# Reshaping a minibinder for a Rufibacter CAP domain protein

The target is a CAP domain-containing protein from Rufibacter, and the sequence used here may be just one domain of it.

Target sequence: MPKLRYQYSKFILLLLMVIGCTPSYSQKFESDTYSKEELIKLNQTYIKVLREHRSKAAGMEVVVKFDTATMYTAHAFAYKLKAEGRIGHPPSNIINKYGVAEICQGLSADALKYYRDRNYEALARYVYMVFSFSPGHAKIQRSSKYLYIGVGCNNHAFVARLRDSPMPKELAESEKQKLSMHNF

Its binding site is mostly helical. Tyr114, Tyr126, Met129 and Phe133 offer greasy and aromatic surface, while His53, Lys56, Asp110, Arg125 and Arg142 offer polar or charged partners. The binder is a 68-residue minibinder that meets this site with two helices.

Starting binder: MTSQELMDEIDEYFDLYYKAIDAREASGDNKGKLTPEEEALLAKIIELVRQLRKKDFGIDTDDGPFKI

Predicted complex (target, then binder):
């Protein structure tokens, strides 16, 4: 009977190594990714928040529009930031190529909860509030210059790109293609 | 107050805060220091954010978005 105990110990150690590696990876993959439809809902909600604040400041209803091409470029950049484990902006030649202003933030634990719950209203208002603590970000959010908005968002970063005109679809095509690797 | 009502109030105080800053800077007063009015508006914002975090997340510390 003593040889049987030793064999079980080896099997238990092997089983623990397999079990410990597998379950955490599959749960993370399934819960943390927005579909295109979900990201569009977040874009529409954040644009509504921008419109509300800009309209109040102007004393009249103002135009703020969703731009799908800008969204693709912002969303592809959010994945680049996640892969690199950072928050920041691309080099100025890339900003100038897309003709955008850009604001971005990391998702705090509070924002990440709203993100995972698909609570687009709470997420959009929370990230607007966080941007408001930075004068530079607040100025960009309130600017009447930037009528066309595209947002990228994952479990790492919220990226808003803002333009004074619609982005030509051709300009976003490379970034749109990159998103296919994220099932977007 | 609901979480939505707290966020709306925070947004209102931010609008007032930046309106005051923009008016002061447009008048040429840009000393890099907040006026007593601007400080009071910011203090109100910070308190409302603490209430929101306590309500929604059970957080009773000042470690939210201010810790960037």
């Amino acid at each position: 009977m003593p040889k049987l105990r030793y064999q079980y110990s080896k099997f238990i150690l092997l089983l623990l190594m397999v079990i410990g590696c597998t379950p955490s990876y599959s749960q993370k993959f399934e819960s943390d990714t927005y579909s295109k439809e979900e990201l569009i809902k977040l874009n529409q909600t954040y644009i509504k928040v921008l419109r509300e604040h800009r309209s109040k400041a102007a004393g009249m209803e103002v135009v703020v529009k969703f731009d799908t091409a800008t969204m693709y470029t912002a969303h592809a950049f959010a994945y680049k930031l996640k892969a690199e484990g950072r928050i920041g902006h691309p080099p100025s030649n890339i900003i100038n190529k897309y003709g955008v202003a850009e604001i971005c933030q990391g998702l705090s634990a509070d924002a990440l909860k709203y993100y995972r719950d698909r609570n687009y209203e709470a997420l959009a208002r929370y990230v607007y509030m966080v941007f408001s603590f930075s004068p530079g970000h607040a100025k960009i959010q309130r600017s009447s210059k930037y009528l066309y908005i595209g947002v990228g968002c994952n479990n790492h970063a919220f990226v808003a790109r803002l333009r004074d005109s619609p982005m030509p679809k051709e300009l976003a095509e490379s970034e749109k293609q990159k998103l296919s690797m994220h099932n977007f | 107050m609901t979480s939505q009502e707290l966020m709306d109030e925070i947004d209102e105080y931010f609008d007032l805060y930046y309106k005051a800053i923009d008016a002061r800077e447009a008048s040429g007063d840009n000393k890099g220091k907040l006026t007593p009015e601007e400080e009071a508006l910011l203090a109100k914002i910070i308190e409302l954010v603490r209430q929101l975090r306590k309500k929604d997340f059970g957080i009773d510390t000042d470690d939210g978005p201010f810790k960037i």

At the outset, the binder's first helix lays Met7, Ile10, Phe14 and Tyr18 along the target, with acidic side chains reaching for the target's positive charges. The second helix contacts the target's Asp110, Tyr114, Met129 and Phe133.

All the structures and binding outcomes here are computed predictions, not measurements. Each variant makes one or more swaps in the running best, initially the starting binder, and is compared with it.

1. Does the binder bind the target better with Ile10→Met? Result: No, it is predicted to do far worse. Ile10, in the first helix, rests against the target's Met129, and with methionine there the complex has no reliable modelled arrangement. Both residues are hydrophobic, so the compact, branched shape of isoleucine may be what counts. Ile10 stays.

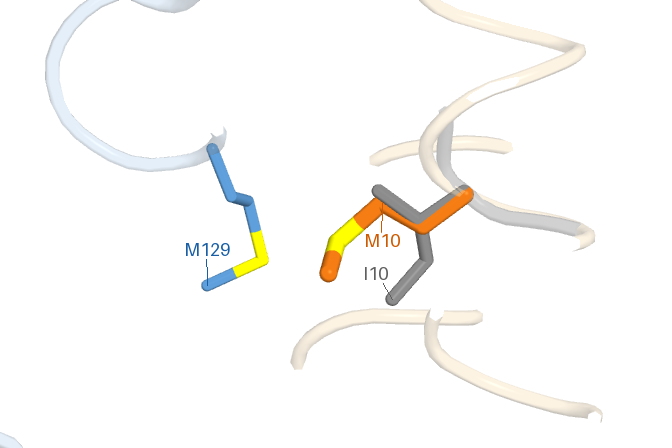
Ile10→Met beside the target's Met129, with the old side chain in gray, the new one in orange and the target in blue. Dashes in these pictures mark polar contacts in a single prediction; only those that persist from model to model count as bonds in the text.

2. True or false: Met7→Phe strengthens binding to the target. Result: True, predicted binding improves. Met7, in the first helix, touches the target's Tyr114, Ala122 and Arg125. Phenylalanine keeps Ala122 and Arg125 and reaches Tyr126, suggesting that a broad ring fills this partly aromatic patch better. The target's Arg125 gives up salt bridges to the binder's Asp8 and Asp11 and hydrogen-bonds to Gln4 instead, while the binder's Leu42 meets the target's Phe133. This variant becomes the running best.

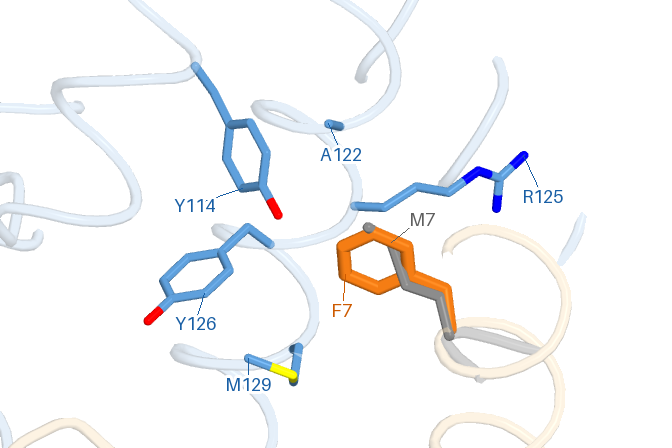
Met7→Phe among the target's Tyr114, Ala122, Arg125, Tyr126 and Met129.

3. Is Pro65→Ile bad news for binding? Result: No, the prediction is neutral. Pro65 sits in the binder's tail loop and only grazes the target's Ile19, Asp110 and Tyr126. Isoleucine finds no lasting partner. The binder repositions, its Ile46 meeting the target's Phe11 as its Leu52 leaves the target's Met129, changes that may cancel out. The swap is not kept.

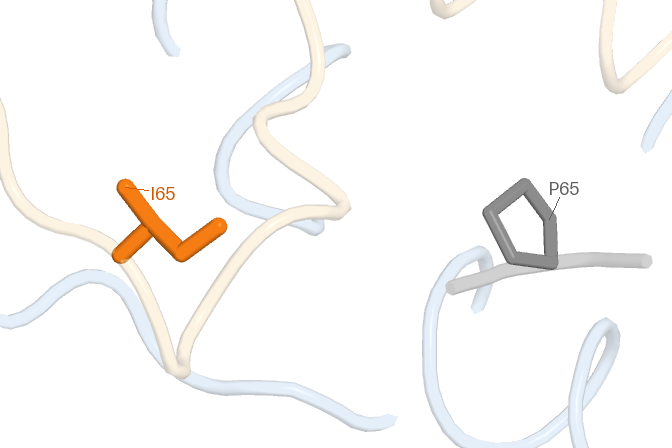
Pro65→Ile, with no target residue near enough to draw.

4. With Phe7→Gln + Leu34→Lys, is binding tightened or loosened? Result: Greatly loosened, going by the prediction. Glutamine holds on to the target's Arg125 but loses Ala122 and Tyr126. In a binder loop, Leu34 only brushes the target's Leu4, and lysine makes no consistent contact. The binder moves, and its Gln4 parts from Arg125. A polar amide in the ring's place is the likelier problem, though the swaps are not separated. Both are dropped.

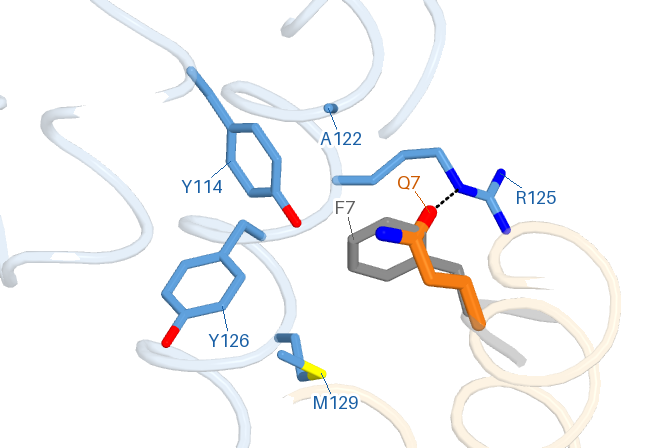
Phe7→Gln with the target's Tyr114, Ala122, Arg125, Tyr126 and Met129.

5. Does the binder bind the target better with Pro65→Met? Result: Yes, better in the prediction. Methionine itself only skims the target's Asp110. The binder settles differently, bringing its Phe66 against the target's Tyr126, while its Val49 and Leu52 lose the target's Phe133 and Met129, respectively. Removing proline cannot be the whole explanation, since isoleucine brings no gain. Perhaps a flexible, unbranched side chain lets the tail lie more comfortably. This is the new running best.

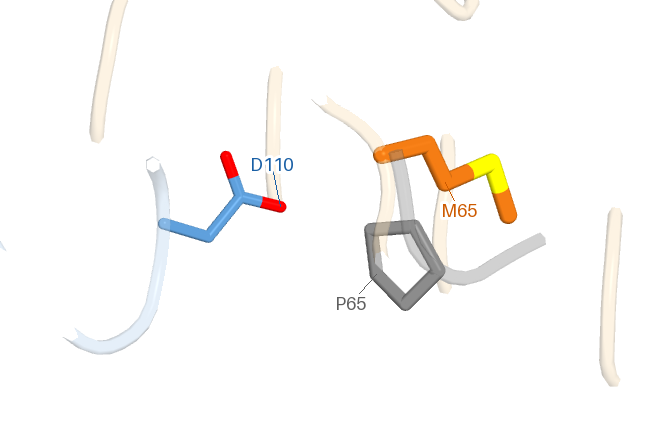
Pro65→Met near the target's Asp110.

6. True or false: Glu47→Asp + Asp63→Glu strengthens binding. Result: True, computed binding improves. Neither position 47 in the second helix nor position 63 in the tail holds a contact with the target, before or after, and both keep their negative charge. Farther along the tail, Lys67 gains a backbone-to-backbone hydrogen bond with the target's Ala109, and Ile68 moves from the target's Phe133 to Gly106. The binder's Leu52 and Phe66 ease off the target's Tyr126. The benefit looks indirect and cannot be assigned to either swap. Both join the running best.

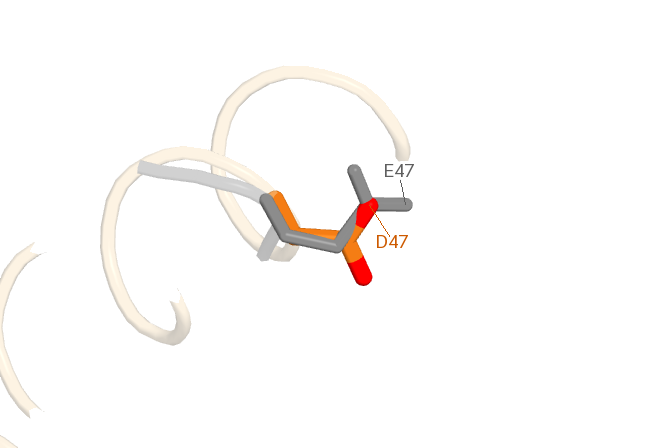
Glu47→Asp, with no target residue close enough to appear.

7. Is Leu52→Ala + Asp56→Met bad news for binding? Result: Yes, predicted binding suffers badly. Both positions lie in the second helix. Leu52 lightly touches the target's Tyr114 and Tyr126, and alanine loses even that. Asp56 leans on Tyr114 and hydrogen-bonds to it, whereas methionine merely grazes it. The binder shifts and gains tail hydrogen bonds, but its Gln4 loses the target's Arg125 and its Phe7 loses Ala122. The missing tyrosine bond, the lost leucine bulk or both could be responsible. Neither swap is kept.

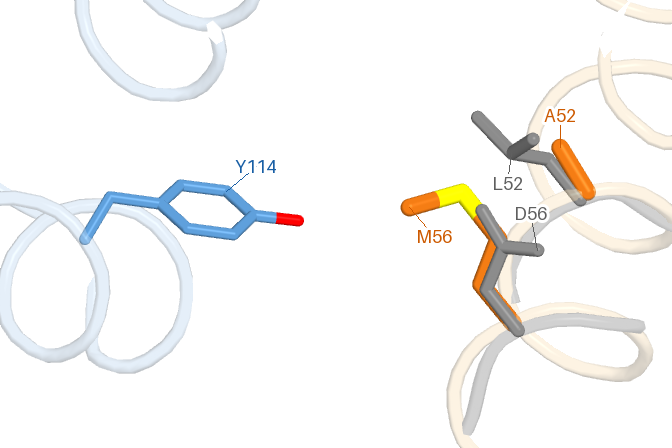
Leu52→Ala + Asp56→Met beside the target's Tyr114.

8. With Phe14→Tyr, is binding tightened or loosened? Result: Loosened a great deal, by the look of the model. Phe14, in the first helix, lies against the target's Ser132 and Phe133. Tyrosine keeps those contacts, adds Met129 and even hydrogen-bonds to that residue's backbone. Elsewhere, the binder's Asp11 loses its hydrogen bond to the target's His53, and the target's Arg125 trades Gln4 for Asp8 and Asp11. Accommodating the hydroxyl may disturb the helix's fit by more than the new bond repays. Phe14 stays.

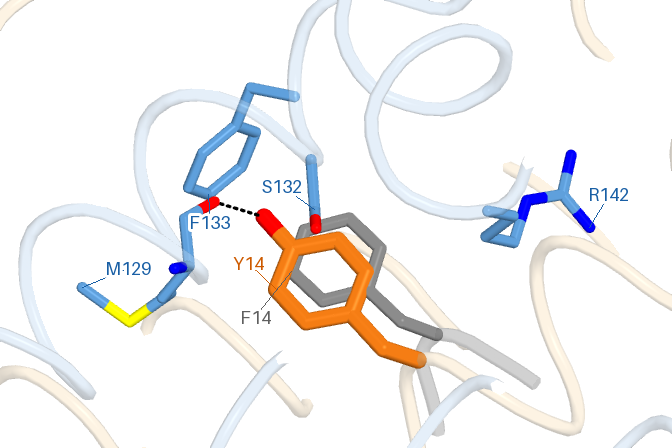
Phe14→Tyr with the target's Met129, Ser132, Phe133 and Arg142.

9. Does the binder bind the target better with Phe7→Gly + Ile68→Val? Result: No, the prediction is far worse. In the running best, Phe7 spans the target's Tyr114, Ala122, Arg125 and Tyr126, and glycine gives all of that up. At the tail's tip, valine touches the target's Phe133 where isoleucine touched Gly106. The binder moves, gaining tail contacts but losing Gln4's hold on Arg125. Glycine leaves a gap and tends to weaken helices, making it the main suspect, although valine may contribute. Both swaps are discarded.

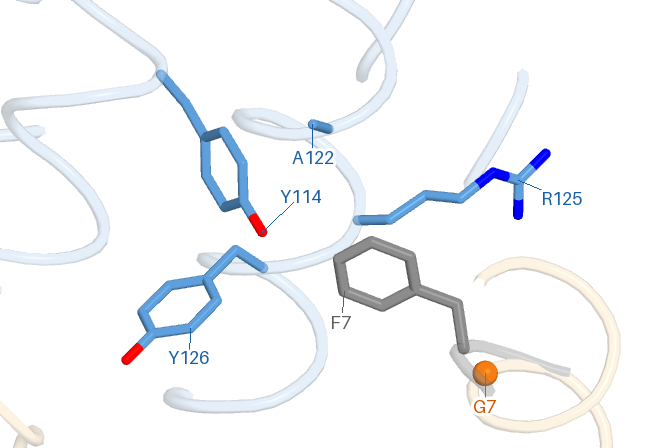
Phe7→Gly facing the target's Tyr114, Ala122, Arg125 and Tyr126.

10. True or false: Phe7→Met strengthens binding. Result: False; predicted binding gets much weaker. The original methionine still reaches the target's Tyr114, Ala122 and Arg125, but misses Tyr126. The binder shifts, and the salt bridges from its Asp8 and Asp11 to Arg125 return, while Gln4 lets go of that arginine and Asp11 loses its hydrogen bond to the target's His53. This lone swap supports the idea that the ring matters more than those salt bridges. Phe7 stays.

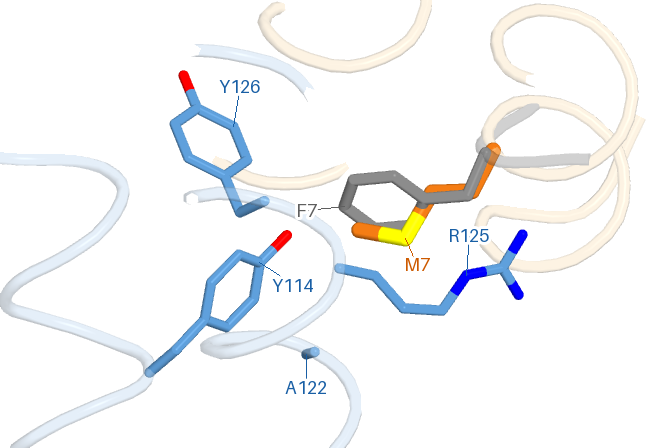
Phe7→Met among the target's Tyr114, Ala122, Arg125 and Tyr126.

11. Is Ile45→Val bad news for binding? Result: No, predicted binding is about the same. Both side chains sit against the target's Phe133 from the second helix. Valine is one carbon smaller but still branched and hydrophobic, which seems enough for this contact. The running best keeps Ile45.

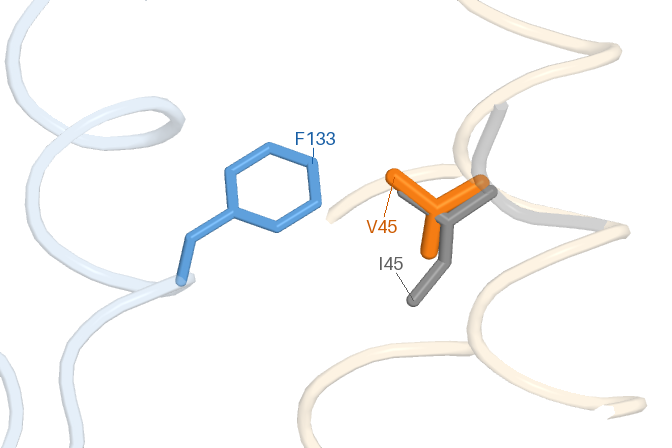
Ile45→Val next to the target's Phe133.

12. With Glu12→Thr + Phe57→Leu, is binding tightened or loosened? Result: Loosened, according to the model. Glu12, in the first helix, forms a salt bridge with the target's Lys56, which short, neutral threonine hardly reaches. In the second helix, leucine touches the same target residues as Phe57, namely Asp110, Lys113 and Tyr114, but has less surface to offer. The lost salt bridge is the more visible cost, though either swap could matter. Both are left behind.

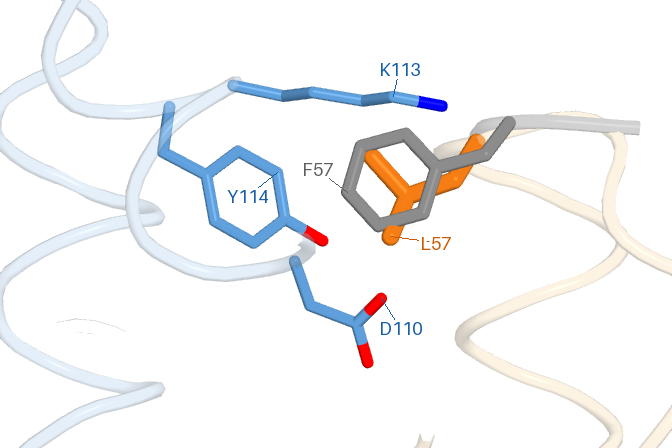
Phe57→Leu against the target's Asp110, Lys113 and Tyr114.

13. Does the binder bind the target better with Gln4→Tyr? Result: No, it is predicted to bind about the same. Gln4, early in the first helix, touches and hydrogen-bonds to the target's Arg125. Tyrosine rests on the target's Glu121 instead, and the binder's Asp8 pairs with the arginine. In the tail, Gly64 takes over from Lys67 in bonding to the backbone of the target's Ala109. Gln4 therefore looks replaceable, but the swap is not carried forward.

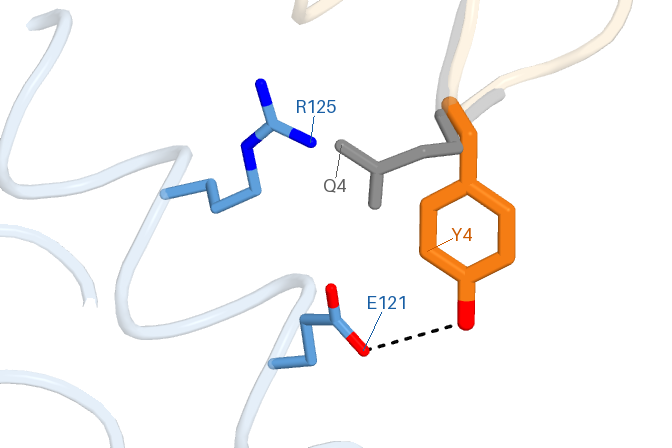
Gln4→Tyr near the target's Glu121 and Arg125.

14. True or false: Lys67→Asp strengthens binding. Result: False; modelled binding gets weaker. The tail's Lys67 hydrogen-bonds to the target's Ala109 through the backbone, while aspartate only brushes Ser108 and Ala109. The binder's Ile46 also leaves the target's Phe133, though its Leu52 gains Tyr126. Aspartate has the same backbone atoms, so the effect is presumably indirect, perhaps a negative charge steering the tail away from the target's nearby Asp110. Lys67 stays.

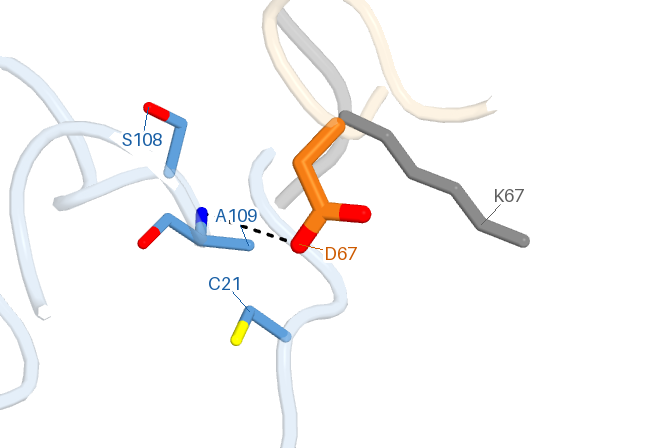
Lys67→Asp with the target's Cys21, Ser108 and Ala109.

15. Is Phe7→Ala + Phe14→Leu bad news for binding? Result: Yes, predicted binding falls steeply. The first helix loses both the ring beside the target's Arg125 and Tyr126 and the ring against its Ser132 and Phe133. No dependable placement of the binder emerges, so there are no new contacts to inspect. Smaller side chains plausibly leave these patches underfilled, but each swap's share is unknown. Neither is kept.

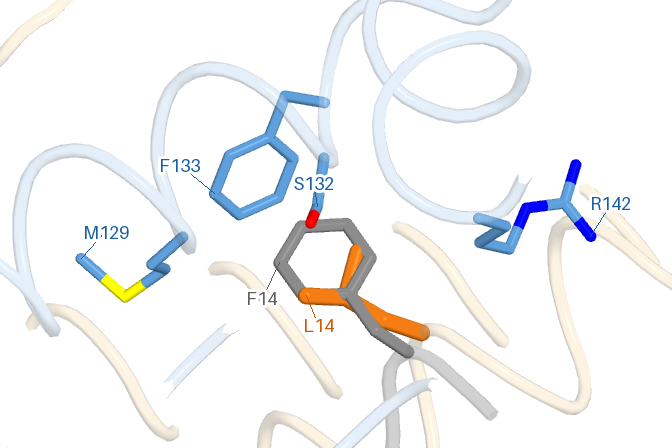
Phe14→Leu with the target's Met129, Ser132, Phe133 and Arg142.

16. With Tyr18→Ala, is binding tightened or loosened? Result: Loosened, the prediction says. From the first helix, Tyr18 hydrogen-bonds to the backbone of the target's Ser132 and lies across Pro135, Ala138 and Arg142. Alanine retains only a faint touch on Arg142. The binder's Phe66 picks up the target's Tyr126, apparently too little to make up for both ring and hydroxyl. Tyr18 stays.

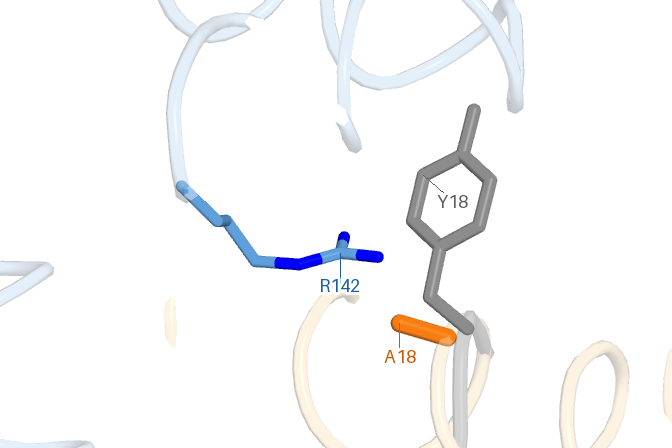
Tyr18→Ala near the target's Arg142.

17. Does the binder bind the target better with Leu42→Arg? Result: No, computed binding is essentially unchanged. Leu42, in the second helix, touches the target's Phe133, and so does arginine, whose long carbon stem can plausibly stand in for leucine. The tail again bonds to the target's Ala109 through Gly64 rather than Lys67. The running best keeps Leu42.

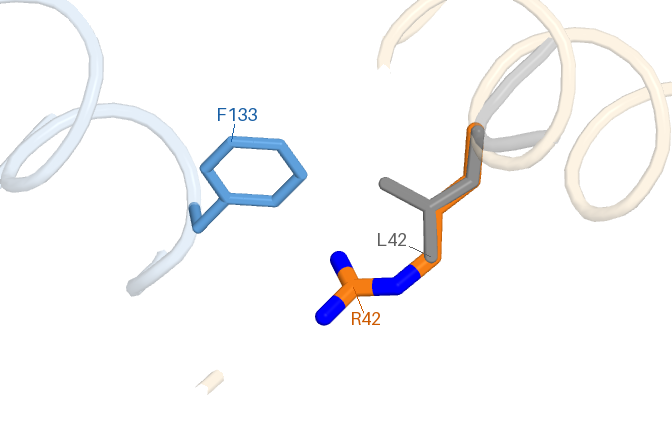
Leu42→Arg beside the target's Phe133.

The best design overall is variant 6, which carries Met7→Phe + Glu47→Asp + Asp63→Glu + Pro65→Met. It is predicted to bind far better than the starting binder, and its interface is modelled with confidence.

Final binder: MTSQELFDEIDEYFDLYYKAIDAREASGDNKGKLTPEEEALLAKIIDLVRQLRKKDFGIDTDEGMFKI

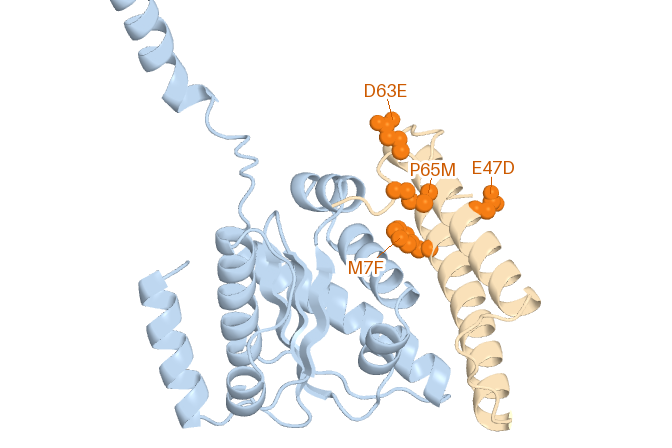
The whole final complex, with the target in pale blue, the binder in pale orange and the side chains that differ from the start as orange spheres.

So what does this target want? The predictions favor a first helix with well-fitted hydrophobic and aromatic side chains: Phe7 against the target's Tyr114, Ala122, Arg125 and Tyr126, Ile10 against Met129, Phe14 against Ser132 and Phe133, and Tyr18 bonding to the Ser132 backbone. They disfavor even mild-looking changes here, including methionine at 7 or 10 and tyrosine at 14, as well as trimming Tyr18 to alanine.

Around that core, the favored design pairs its Asp11 with the target's His53, Glu12 and Asp15 with Lys56, Arg53 with Asp110, and Asp56 and Phe57 with Tyr114. The evidence for keeping Glu12, Leu52, Asp56 and Phe57 comes only from paired swaps. Binder positions 4, 42 and 45 tolerate the alternatives tried.

In the tail, the predictions favor methionine at 65, the combination of Asp47 in the second helix with Glu63, and a backbone hydrogen bond to the target's Ala109. They argue against aspartate at 67, and against accepting a new hydrogen bond or salt bridge at the expense of the first helix's fit.